Mutating an antibody Fv against a Portunus trituberculatus HTH psq-type domain-containing protein

Target sequence: MAPKRPTPSTPSAAKKRKVLSLAQKMEVIESVEGGVGWTEAAKKFGLHEASVRTIYKARDKIRQSVH

Starting Fv (HC and LC mark its heavy and light chain residues, numbered sequentially along each chain): VH: QVQLVQSGAEVKKPGASVKVSCKASGYTFIFSWINWVRQAPGQGLEWMGNIYLSSGLTNYNEKFKNRVTMTRDTSTSTVYMELSSLRSEDTAVYYCARLRFDTPDYWGQGTLVTVSS VL: DIVMTQSPDSLAVSLGERATINCKSSQSLDPFFDDNNFLTWYQQKPGQPPKLLIYWASTRASGVPDRFSGSGSGTDFTLTISSLQAEDVAVYYCQNLFRVPFTFGGGTKVEIK

Backbone model:
Amino acid sequence: MAPKRPTPSTPSAAKKRKVLSLAQKMEVIESVEGGVGWTEAAKKFGLHEASVRTIYKARDKIRQSVH
Amino acid sequence: QVQLVQSGAEVKKPGASVKVSCKASGYTFIFSWINWVRQAPGQGLEWMGNIYLSSGLTNYNEKFKNRVTMTRDTSTSTVYMELSSLRSEDTAVYYCARLRFDTPDYWGQGTLVTVSS
Amino acid sequence: DIVMTQSPDSLAVSLGERATINCKSSQSLDPFFDDNNFLTWYQQKPGQPPKLLIYWASTRASGVPDRFSGSGSGTDFTLTISSLQAEDVAVYYCQNLFRVPFTFGGGTKVEIK
């Protein structure tokens, strides 16, 4: 069994509206597409799960903006 | 158009290592996960892990975690999969693939690795 | 790990008849609860890499004939070939693309009866 990385959840317990940079949005998309799962991605970035879904659904537009 | 071109077939002895390359051409794949999938003769498909070309971040199947290393070279658009401590049951065709569920996928041609005494 | 279970292991179907392949996942592949399922279907012929047939459980990939369709949601998925052709003789796989490891089903070999 692989050891689980401790995740400090206290600073992100109150998931706040946050303006993410394009680079940060790309990291969210990267995590989801790599197979982390959207709940785990939300925890990793201190986001509401709905925000991860929104970012992911907009991934093509976000990729175009990075070009 | 995207092409994934893999290195040639290899014959190895038990205990050795193999490193298979996968070169992407025709598309900038820096924002892509490249997956490695193997298939033993007459058997099904087995996912080994993936690597994100931009960051080099990896996810490995726990079955292979202590024996597999995936690396990349962004300047040549190439990813590598190295499998160490080879056993006869590692004889398989090894594929690299760009798997996305909202665009066409791309598969390399496969690399046969034969492990025999 | 998400276990992908395909049935049957092999299937013999007469030309022009319907072939039905089932795939069950041990966890839901619809994480957004909006009927977007992280499930793909592949066709593989001997000596070739797998070929994408269906993604998002039901969307046909470009160039895939209309006789191929995918259905199902959550944990239960079906690939249907409505009128089997000679060129459809192959092994078919489902794959979880929701969460690593990106596991495959065991495969279903389709043959002409």

All structures and effects here come from computational prediction, and none has been confirmed by experiment.

1. The first design changed HC phenylalanine 31 to tyrosine and HC asparagine 59 to aspartate. Phe31 had rested on the target's Met26 and Val66, and Asn59 had hydrogen-bonded to its Gly34 backbone. Predicted affinity fell sharply, so the start remained the running best. No reliable pose emerged, but aspartate cannot donate a hydrogen bond as asparagine does, and its charge may have suited this acidic stretch poorly.

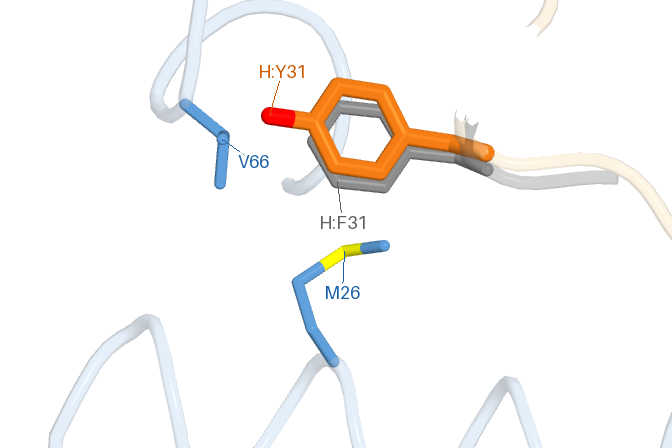
HC phenylalanine 31 to tyrosine, overlaid on the earlier pose near Met26 and Val66, with the old side chain gray, the new one orange and target residues blue. These views use one predicted model apiece and draw its polar contacts as dashes; the description keeps to bonds found in a majority of the models.

2. Next came HC serine 55 to glycine, LC phenylalanine 98 to tyrosine and LC arginine 99 to glycine. Ser55 had no consistent contact, Phe98 lay against the target's Trp38, and Arg99 formed a salt bridge with its Glu40. This design ranked lower and was dropped. Its placement was uncertain, though losing the salt bridge or loosening the loops with glycines could have contributed.

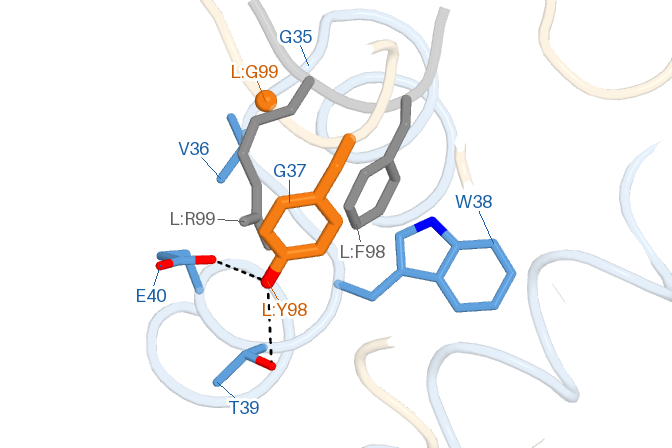
LC phenylalanine 98 to tyrosine and arginine 99 to glycine, beside target residues Gly35 through Glu40.

3. HC tryptophan 33 and HC asparagine 50 both went to threonine. Trp33 had covered the target's Glu30, Glu33 and Gly34 while hydrogen-bonding to the Glu30 backbone, and Asn50 had bonded to the Gly34 backbone. Computed binding went far down, and neither mutation was kept. There was no dependable pose, but threonine was probably too short to reach those backbone groups or replace the indole's broad face.

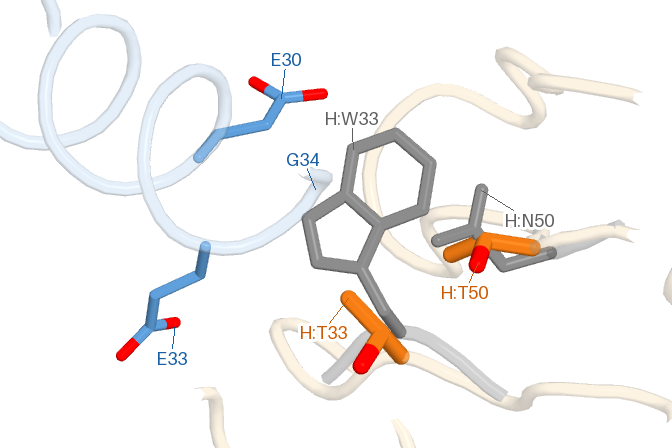
HC tryptophan 33 and asparagine 50 to threonine, overlaid on the earlier pose near target Glu30, Glu33 and Gly34.

4. This design combined HC tyrosine 52 to tryptophan, LC phenylalanine 32 to tryptophan and LC phenylalanine 98 to tyrosine. On the target, Tyr52 had touched Glu30, Phe32 had touched Trp38, Arg53 and Tyr56, and Phe98 had touched Trp38. Predicted affinity was essentially unchanged, so the running best stood. Trp52 added a hydrogen bond to Glu30, Trp32 also reached Lys57, and Tyr98 stayed on Trp38. LC Phe38 lost Tyr56, however, perhaps offsetting the gains.

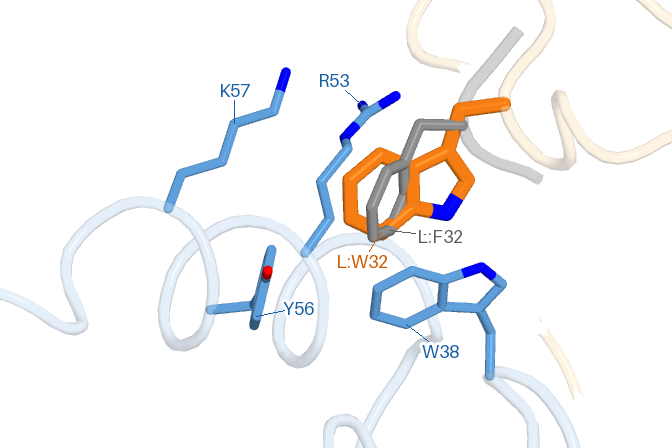
LC phenylalanine 32 to tryptophan, with target Trp38, Arg53, Tyr56 and Lys57.

5. HC phenylalanine 101 to isoleucine was paired with LC phenylalanine 102 to tyrosine. Phe101 had leaned on the target's Tyr56, and Phe102 on its Gly34 and Gly35. The design ranked about level and was not adopted. Ile101 only grazed Tyr56, while Tyr102 hydrogen-bonded to the Glu33 and Gly35 backbone and LC Phe38 picked up the target's Trp38. Either these changes cancelled out or each mattered little.

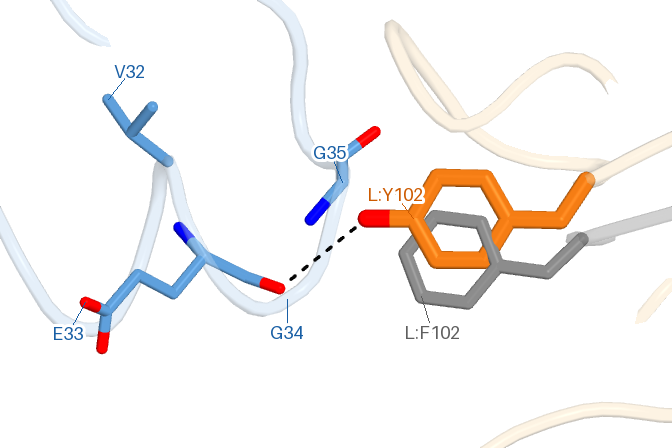
LC phenylalanine 102 to tyrosine, beside target Val32, Glu33, Gly34 and Gly35.

6. The mutations here were HC asparagine 59 to aspartate, HC phenylalanine 101 to arginine and LC phenylalanine 102 to threonine. The old residues had contacted the target's Gly34 backbone, Tyr56 and the Gly34–Gly35 pair, respectively. The set was predicted to destabilize the complex and was discarded. With no trustworthy pose the cause stayed open, although Asp59 had now appeared in two lower-ranking designs.

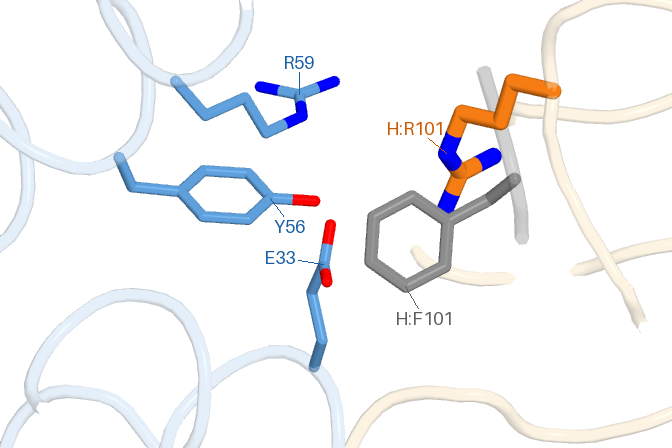
HC phenylalanine 101 to arginine, overlaid on the earlier pose near target Glu33, Tyr56 and Arg59.

7. In CDR-L1, LC proline 31 went to alanine and LC phenylalanine 32 to asparagine. Pro31 had touched the target's Trp38 and made a backbone hydrogen bond to it, while Phe32 spanned Trp38, Arg53 and Tyr56. Predicted affinity rose, making this the running best. The Ala31 backbone bonded to both Trp38 and Arg53, and Asn32 lay against Arg53. LC Phe33 gained Tyr56 and Lys57, and LC Phe38 gained Trp38. Removing the rigid proline and the bulky ring may have let the loop settle with its neighboring side chains better placed.

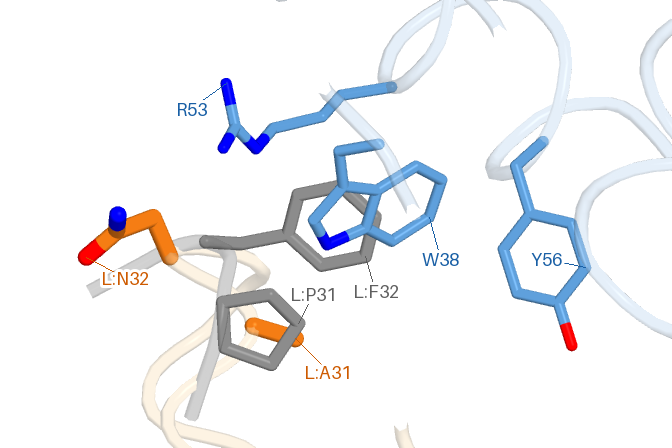
LC proline 31 to alanine and phenylalanine 32 to asparagine, with target Trp38, Arg53 and Tyr56.

8. On that background came LC phenylalanine 33 to valine and LC arginine 99 to lysine. Phe33 had contacted the target's Trp38, Tyr56 and Lys57, whereas Arg99 by now only skimmed Gly35, Val36 and Gly37. Computed binding went up, and both mutations were carried forward. Val33 kept the ring's partners and added Arg53, Lys99 settled against Gly37, and HC Asp102 reached the target's Arg59. A compact hydrophobe may have nestled better among those large side chains, though the lysine could share the credit.

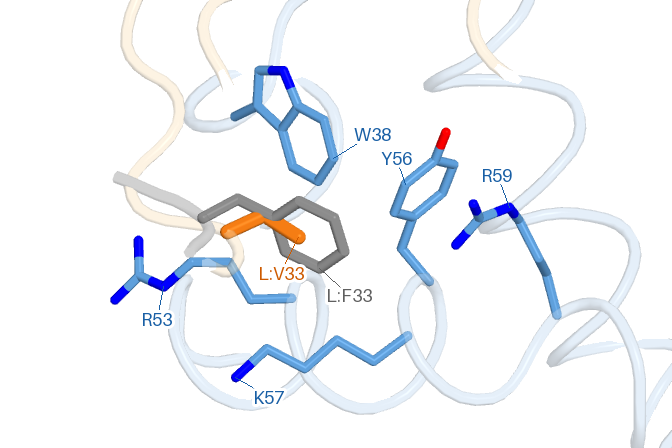
LC phenylalanine 33 to valine, among target Trp38, Arg53, Tyr56, Lys57 and Arg59.

9. The next design made LC valine 33 to isoleucine, LC phenylalanine 98 to tyrosine and LC phenylalanine 102 to leucine. Val33 had sat among the target's Trp38, Arg53, Tyr56 and Lys57, Phe98 on Trp38, and Phe102 over Gly34 and Gly35. It ranked much lower and was set aside. Ile33 and Tyr98 kept the same partners, but Leu102 hardly reached Gly35, and HC Asp102 lost its packing against Arg59. Leucine was a plausible culprit, since glycines expose a flat stretch of backbone that a ring covers well.

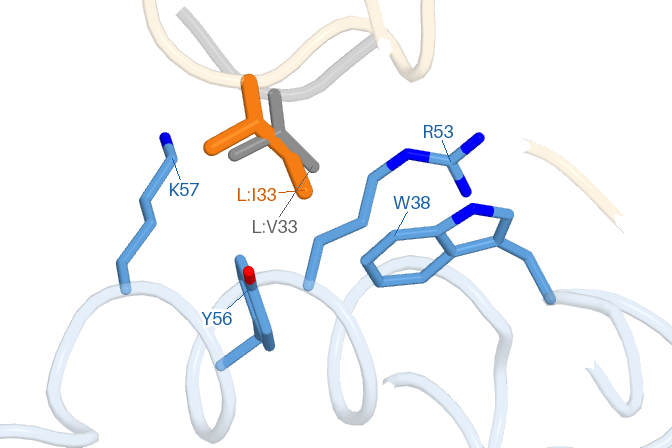
LC valine 33 to isoleucine, with target Trp38, Arg53, Tyr56 and Lys57.

10. Three HC mutations followed: phenylalanine 31 to tyrosine, leucine 99 to isoleucine and phenylalanine 101 to isoleucine. Phe31 had been touching the target's His67, Leu99 had no regular contact, and Phe101 lay on Glu33 and Tyr56. Together they were predicted to stabilize the complex and became the running best. Tyr31 and Ile99 made no lasting contact and Ile101 just brushed Tyr56, but HC Arg100 now packed against Glu33 and LC Phe38 against Tyr56. The benefit may therefore have been indirect, from making room for neighbors. Tyr31's presence here also pointed toward Asp59 as the problem in design 1.

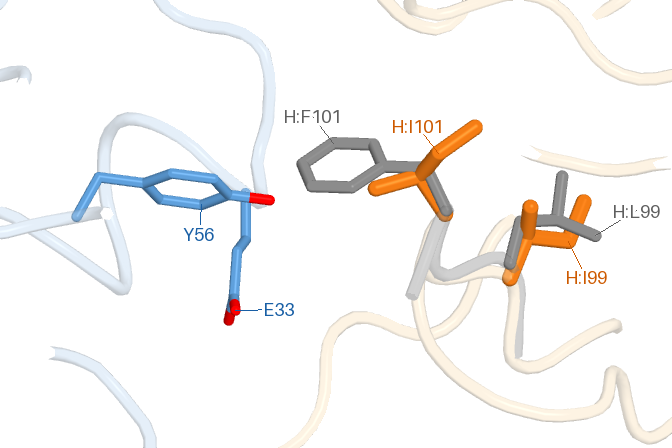
HC leucine 99 and phenylalanine 101 to isoleucine, near target Glu33 and Tyr56.

11. LC alanine 31 to glutamine was tried with LC valine 33 to aspartate. Ala31 had rested on the target's Trp38, and Val33 in the Trp38, Arg53, Tyr56 and Lys57 cluster. Predicted affinity fell steeply, leaving the running best in place. Asp33 formed a salt bridge with Lys57 but gave up Trp38 and Tyr56, while Gln31 reached Arg53 and LC Asn32 lost it. An exposed charge pair was probably poor compensation for hydrophobic packing.

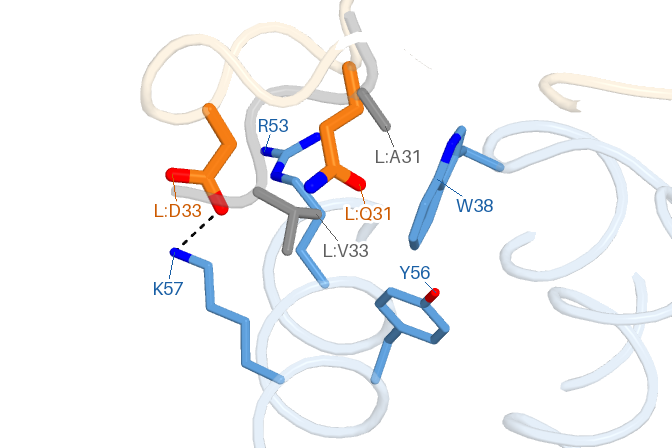
LC alanine 31 to glutamine and valine 33 to aspartate, with target Trp38, Arg53, Tyr56 and Lys57.

12. HC tyrosine 52 went to valine and LC phenylalanine 98 to lysine, replacing rings that had lain on the target's Glu30 and Trp38, respectively. The pair was predicted to destabilize the complex severely and was rejected. Val52 held no contact, and Lys98 merely grazed Val36 and Gly37. The pose shifted, and LC Ala31, Asn32 and Val100 lost packing too, suggesting that one or both rings had helped seat the Fv.

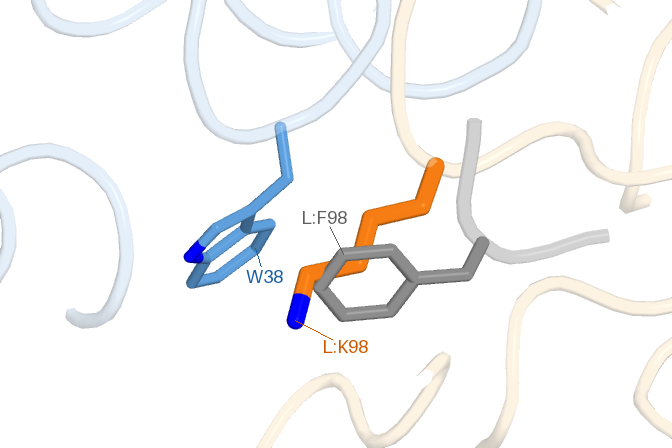
LC phenylalanine 98 to lysine, next to target Trp38.

13. This design carried HC tyrosine 52 to phenylalanine, LC alanine 31 to phenylalanine and LC aspartate 34 to isoleucine. Tyr52 had contacted the target's Glu30 and Ala31 its Trp38, while Asp34 lightly touched Lys57. Computed binding went down heavily, so none was retained. Phe52 stayed on Glu30, Phe31 lay against Trp38 and Arg53, and Ile34 also met Arg53. LC Val33 lost Trp38, Tyr56 and Lys57, apparently crowded out by the added bulk.

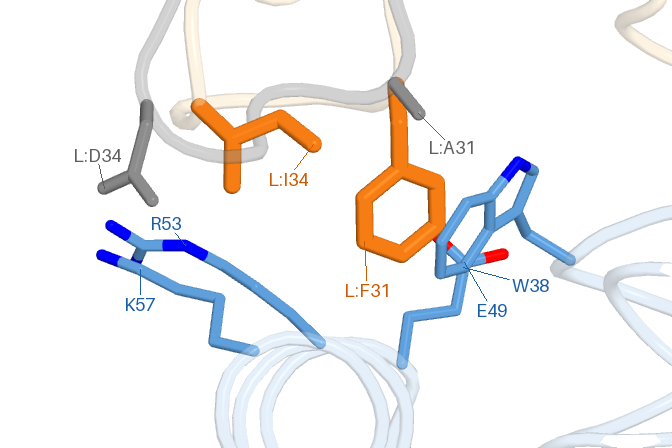
LC alanine 31 to phenylalanine and aspartate 34 to isoleucine, with target Trp38, Glu49, Arg53 and Lys57.

14. LC phenylalanine 98 and LC valine 100 were both changed to arginine. Phe98 had packed against the target's Trp38, and Val100 against Gly35, with a hydrogen bond between their backbones. The design ranked far lower and was abandoned. No convincing pose was found, but long charged side chains flanking LC Lys99 could have disturbed this close, largely nonpolar fit.

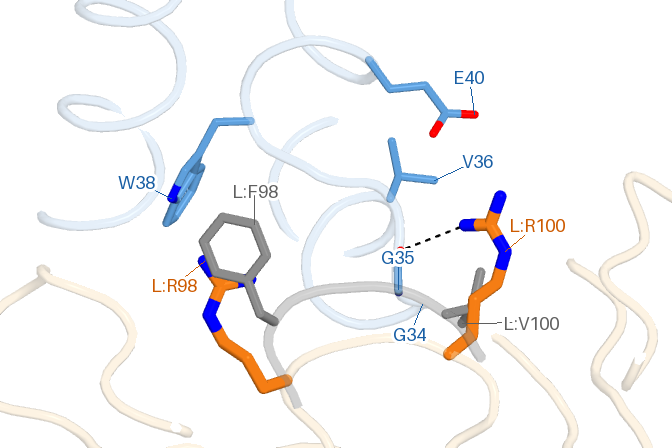
LC phenylalanine 98 and valine 100 to arginine, near target Gly34, Gly35, Val36, Trp38 and Glu40.

15. HC tryptophan 33 to phenylalanine came with LC alanine 31 to methionine. Trp33 had hydrogen-bonded to the target's Glu30 backbone and covered Glu33 and Gly34, and Ala31 had touched Trp38. There was a large fall in predicted affinity, and the running best held. Phe33 packed against Glu30 and Gly34 but lacked the indole NH for the hydrogen bond. Met31 stayed on Trp38 and bonded to it through its backbone, yet LC Asn32 lost Arg53. Either loss may have been responsible.

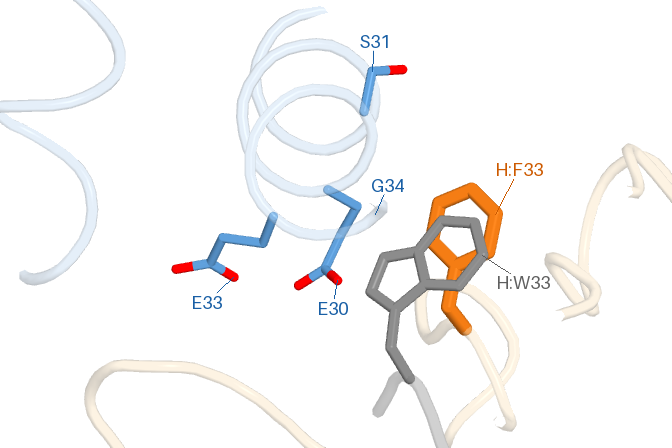
HC tryptophan 33 to phenylalanine, beside target Glu30, Ser31, Glu33 and Gly34.

16. The mutations were HC tyrosine 52 to lysine, LC phenylalanine 38 to glutamate and LC phenylalanine 102 to tyrosine. On the target, Tyr52 had met Glu30, Phe38 had met Trp38 and Tyr56, and Phe102 had met Gly34 and Gly35. Computed binding dropped a long way, and the set was not kept. The pose was unresolved. Since Tyr102 had been tolerated in design 5, exchanging the other rings for charges was the likelier cause.

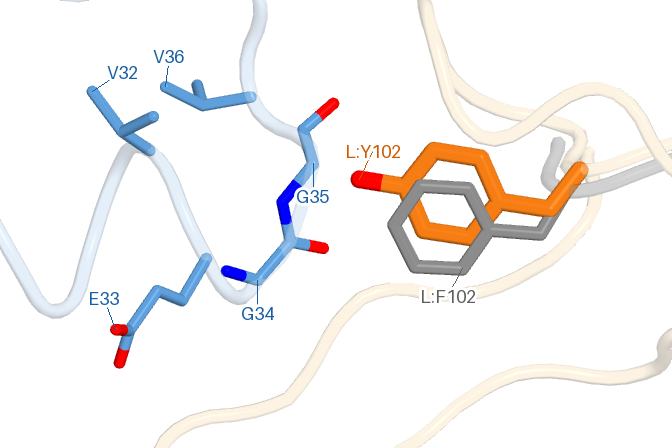
LC phenylalanine 102 to tyrosine, overlaid on the earlier pose beside target Val32 through Val36.

17. HC asparagine 50 to glutamine was combined with LC asparagine 32 to serine and LC valine 33 to tryptophan. Asn50 had bonded to the target's Gly34 backbone, Asn32 had touched Arg53, and Val33 had contacted Trp38, Arg53, Tyr56 and Lys57. This ranked far below the running best and was dropped. Gln50 lost the hydrogen bond, Ser32 had no stable partner, and the new tryptophan reached only Trp38 and Arg53. LC Phe38 also lost Tyr56. Side-chain size seemed to matter, though the mutations could not be separated.

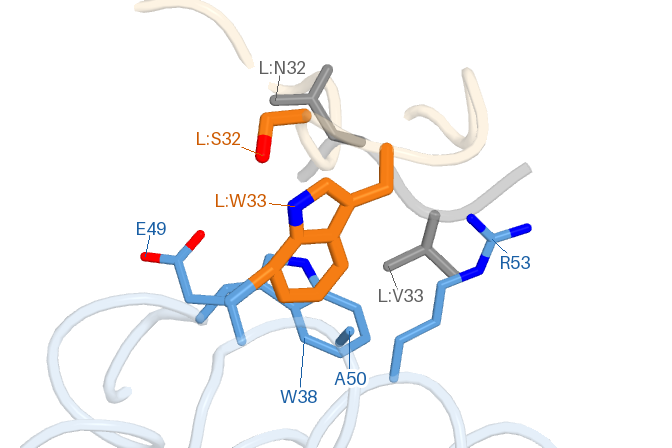
LC asparagine 32 to serine and valine 33 to tryptophan, with the old binder overlaid on the new pose near target Trp38, Glu49, Ala50 and Arg53.

18. HC aspartate 102 to glutamate was paired with LC phenylalanine 102 to glutamine. Asp102 had formed a salt bridge with the target's Arg59 while lying near the like-charged Glu33 and Asp60, and Phe102 had covered Gly34 and Gly35. Predicted affinity fell, and neither mutation was adopted. Glu102 lost Arg59 but remained near Glu33. Gln102 hydrogen-bonded to both glycine backbones, yet the pose moved and HC Trp33 traded its usual partners for Ser31. The new bonds apparently did not repay those losses.

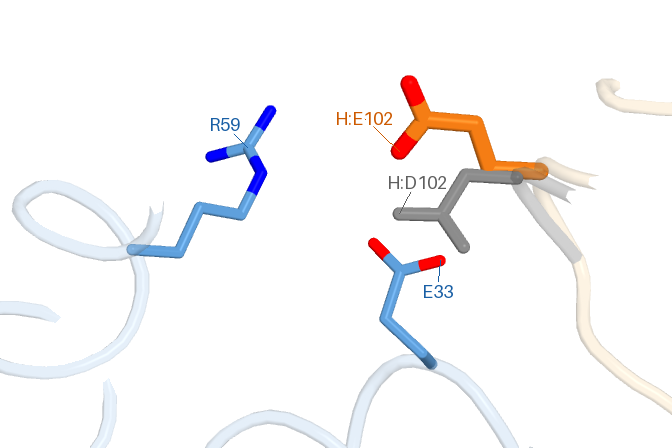
HC aspartate 102 to glutamate, with the old binder overlaid on the new pose near target Glu33 and Arg59.

Design 10 was the overall best, ranking far above the start with a confidently predicted interface. It carried HC Tyr31, Ile99 and Ile101, and LC Ala31, Asn32, Val33 and Lys99.

Final sequence: VH: QVQLVQSGAEVKKPGASVKVSCKASGYTFIYSWINWVRQAPGQGLEWMGNIYLSSGLTNYNEKFKNRVTMTRDTSTSTVYMELSSLRSEDTAVYYCARIRIDTPDYWGQGTLVTVSS VL: DIVMTQSPDSLAVSLGERATINCKSSQSLDANVDDNNFLTWYQQKPGQPPKLLIYWASTRASGVPDRFSGSGSGTDFTLTISSLQAEDVAVYYCQNLFKVPFTFGGGTKVEIK

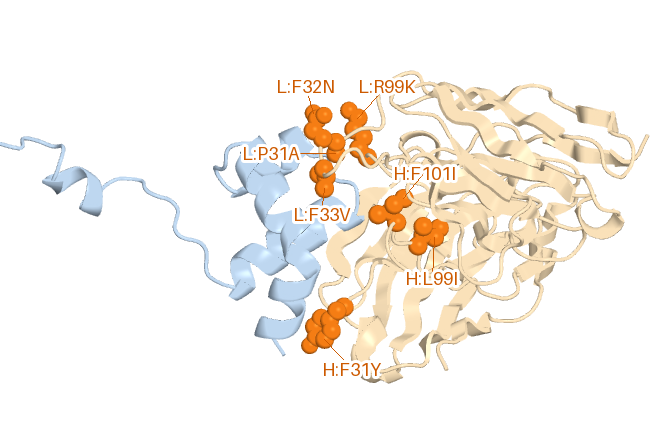
The final complex, with the target pale blue, the binder pale orange and side chains that differ from the start shown as orange spheres.

Because mutations were always tested in groups, preferences at single positions are inferences. Along the target's Glu30 to Gly35 stretch, the predictions favor flat rings and well-placed backbone hydrogen bonds. That means tryptophan at HC 33, asparagine at HC 50 and 59, an aromatic at HC 52, valine at LC 100, and phenylalanine or tyrosine at LC 102.

Around the target's Trp38, Arg53, Tyr56 and Lys57, they favor a compact CDR-L1 with Ala31, Asn32 and Val33, backed by rings at LC 38 and 98 and by LC Trp56 against Tyr56. The favored salt bridges join HC Arg100 to the target's Glu33 and HC Asp102 to its Arg59, while HC 101 needs no ring.

The predictions argue against extra bulk at LC 31 or 33, charges in place of the hydrophobic contacts, and changes to the side chains that hydrogen-bond to the target's backbone. On this target, a new salt bridge or hydrogen bond is not expected to make up for disrupted packing.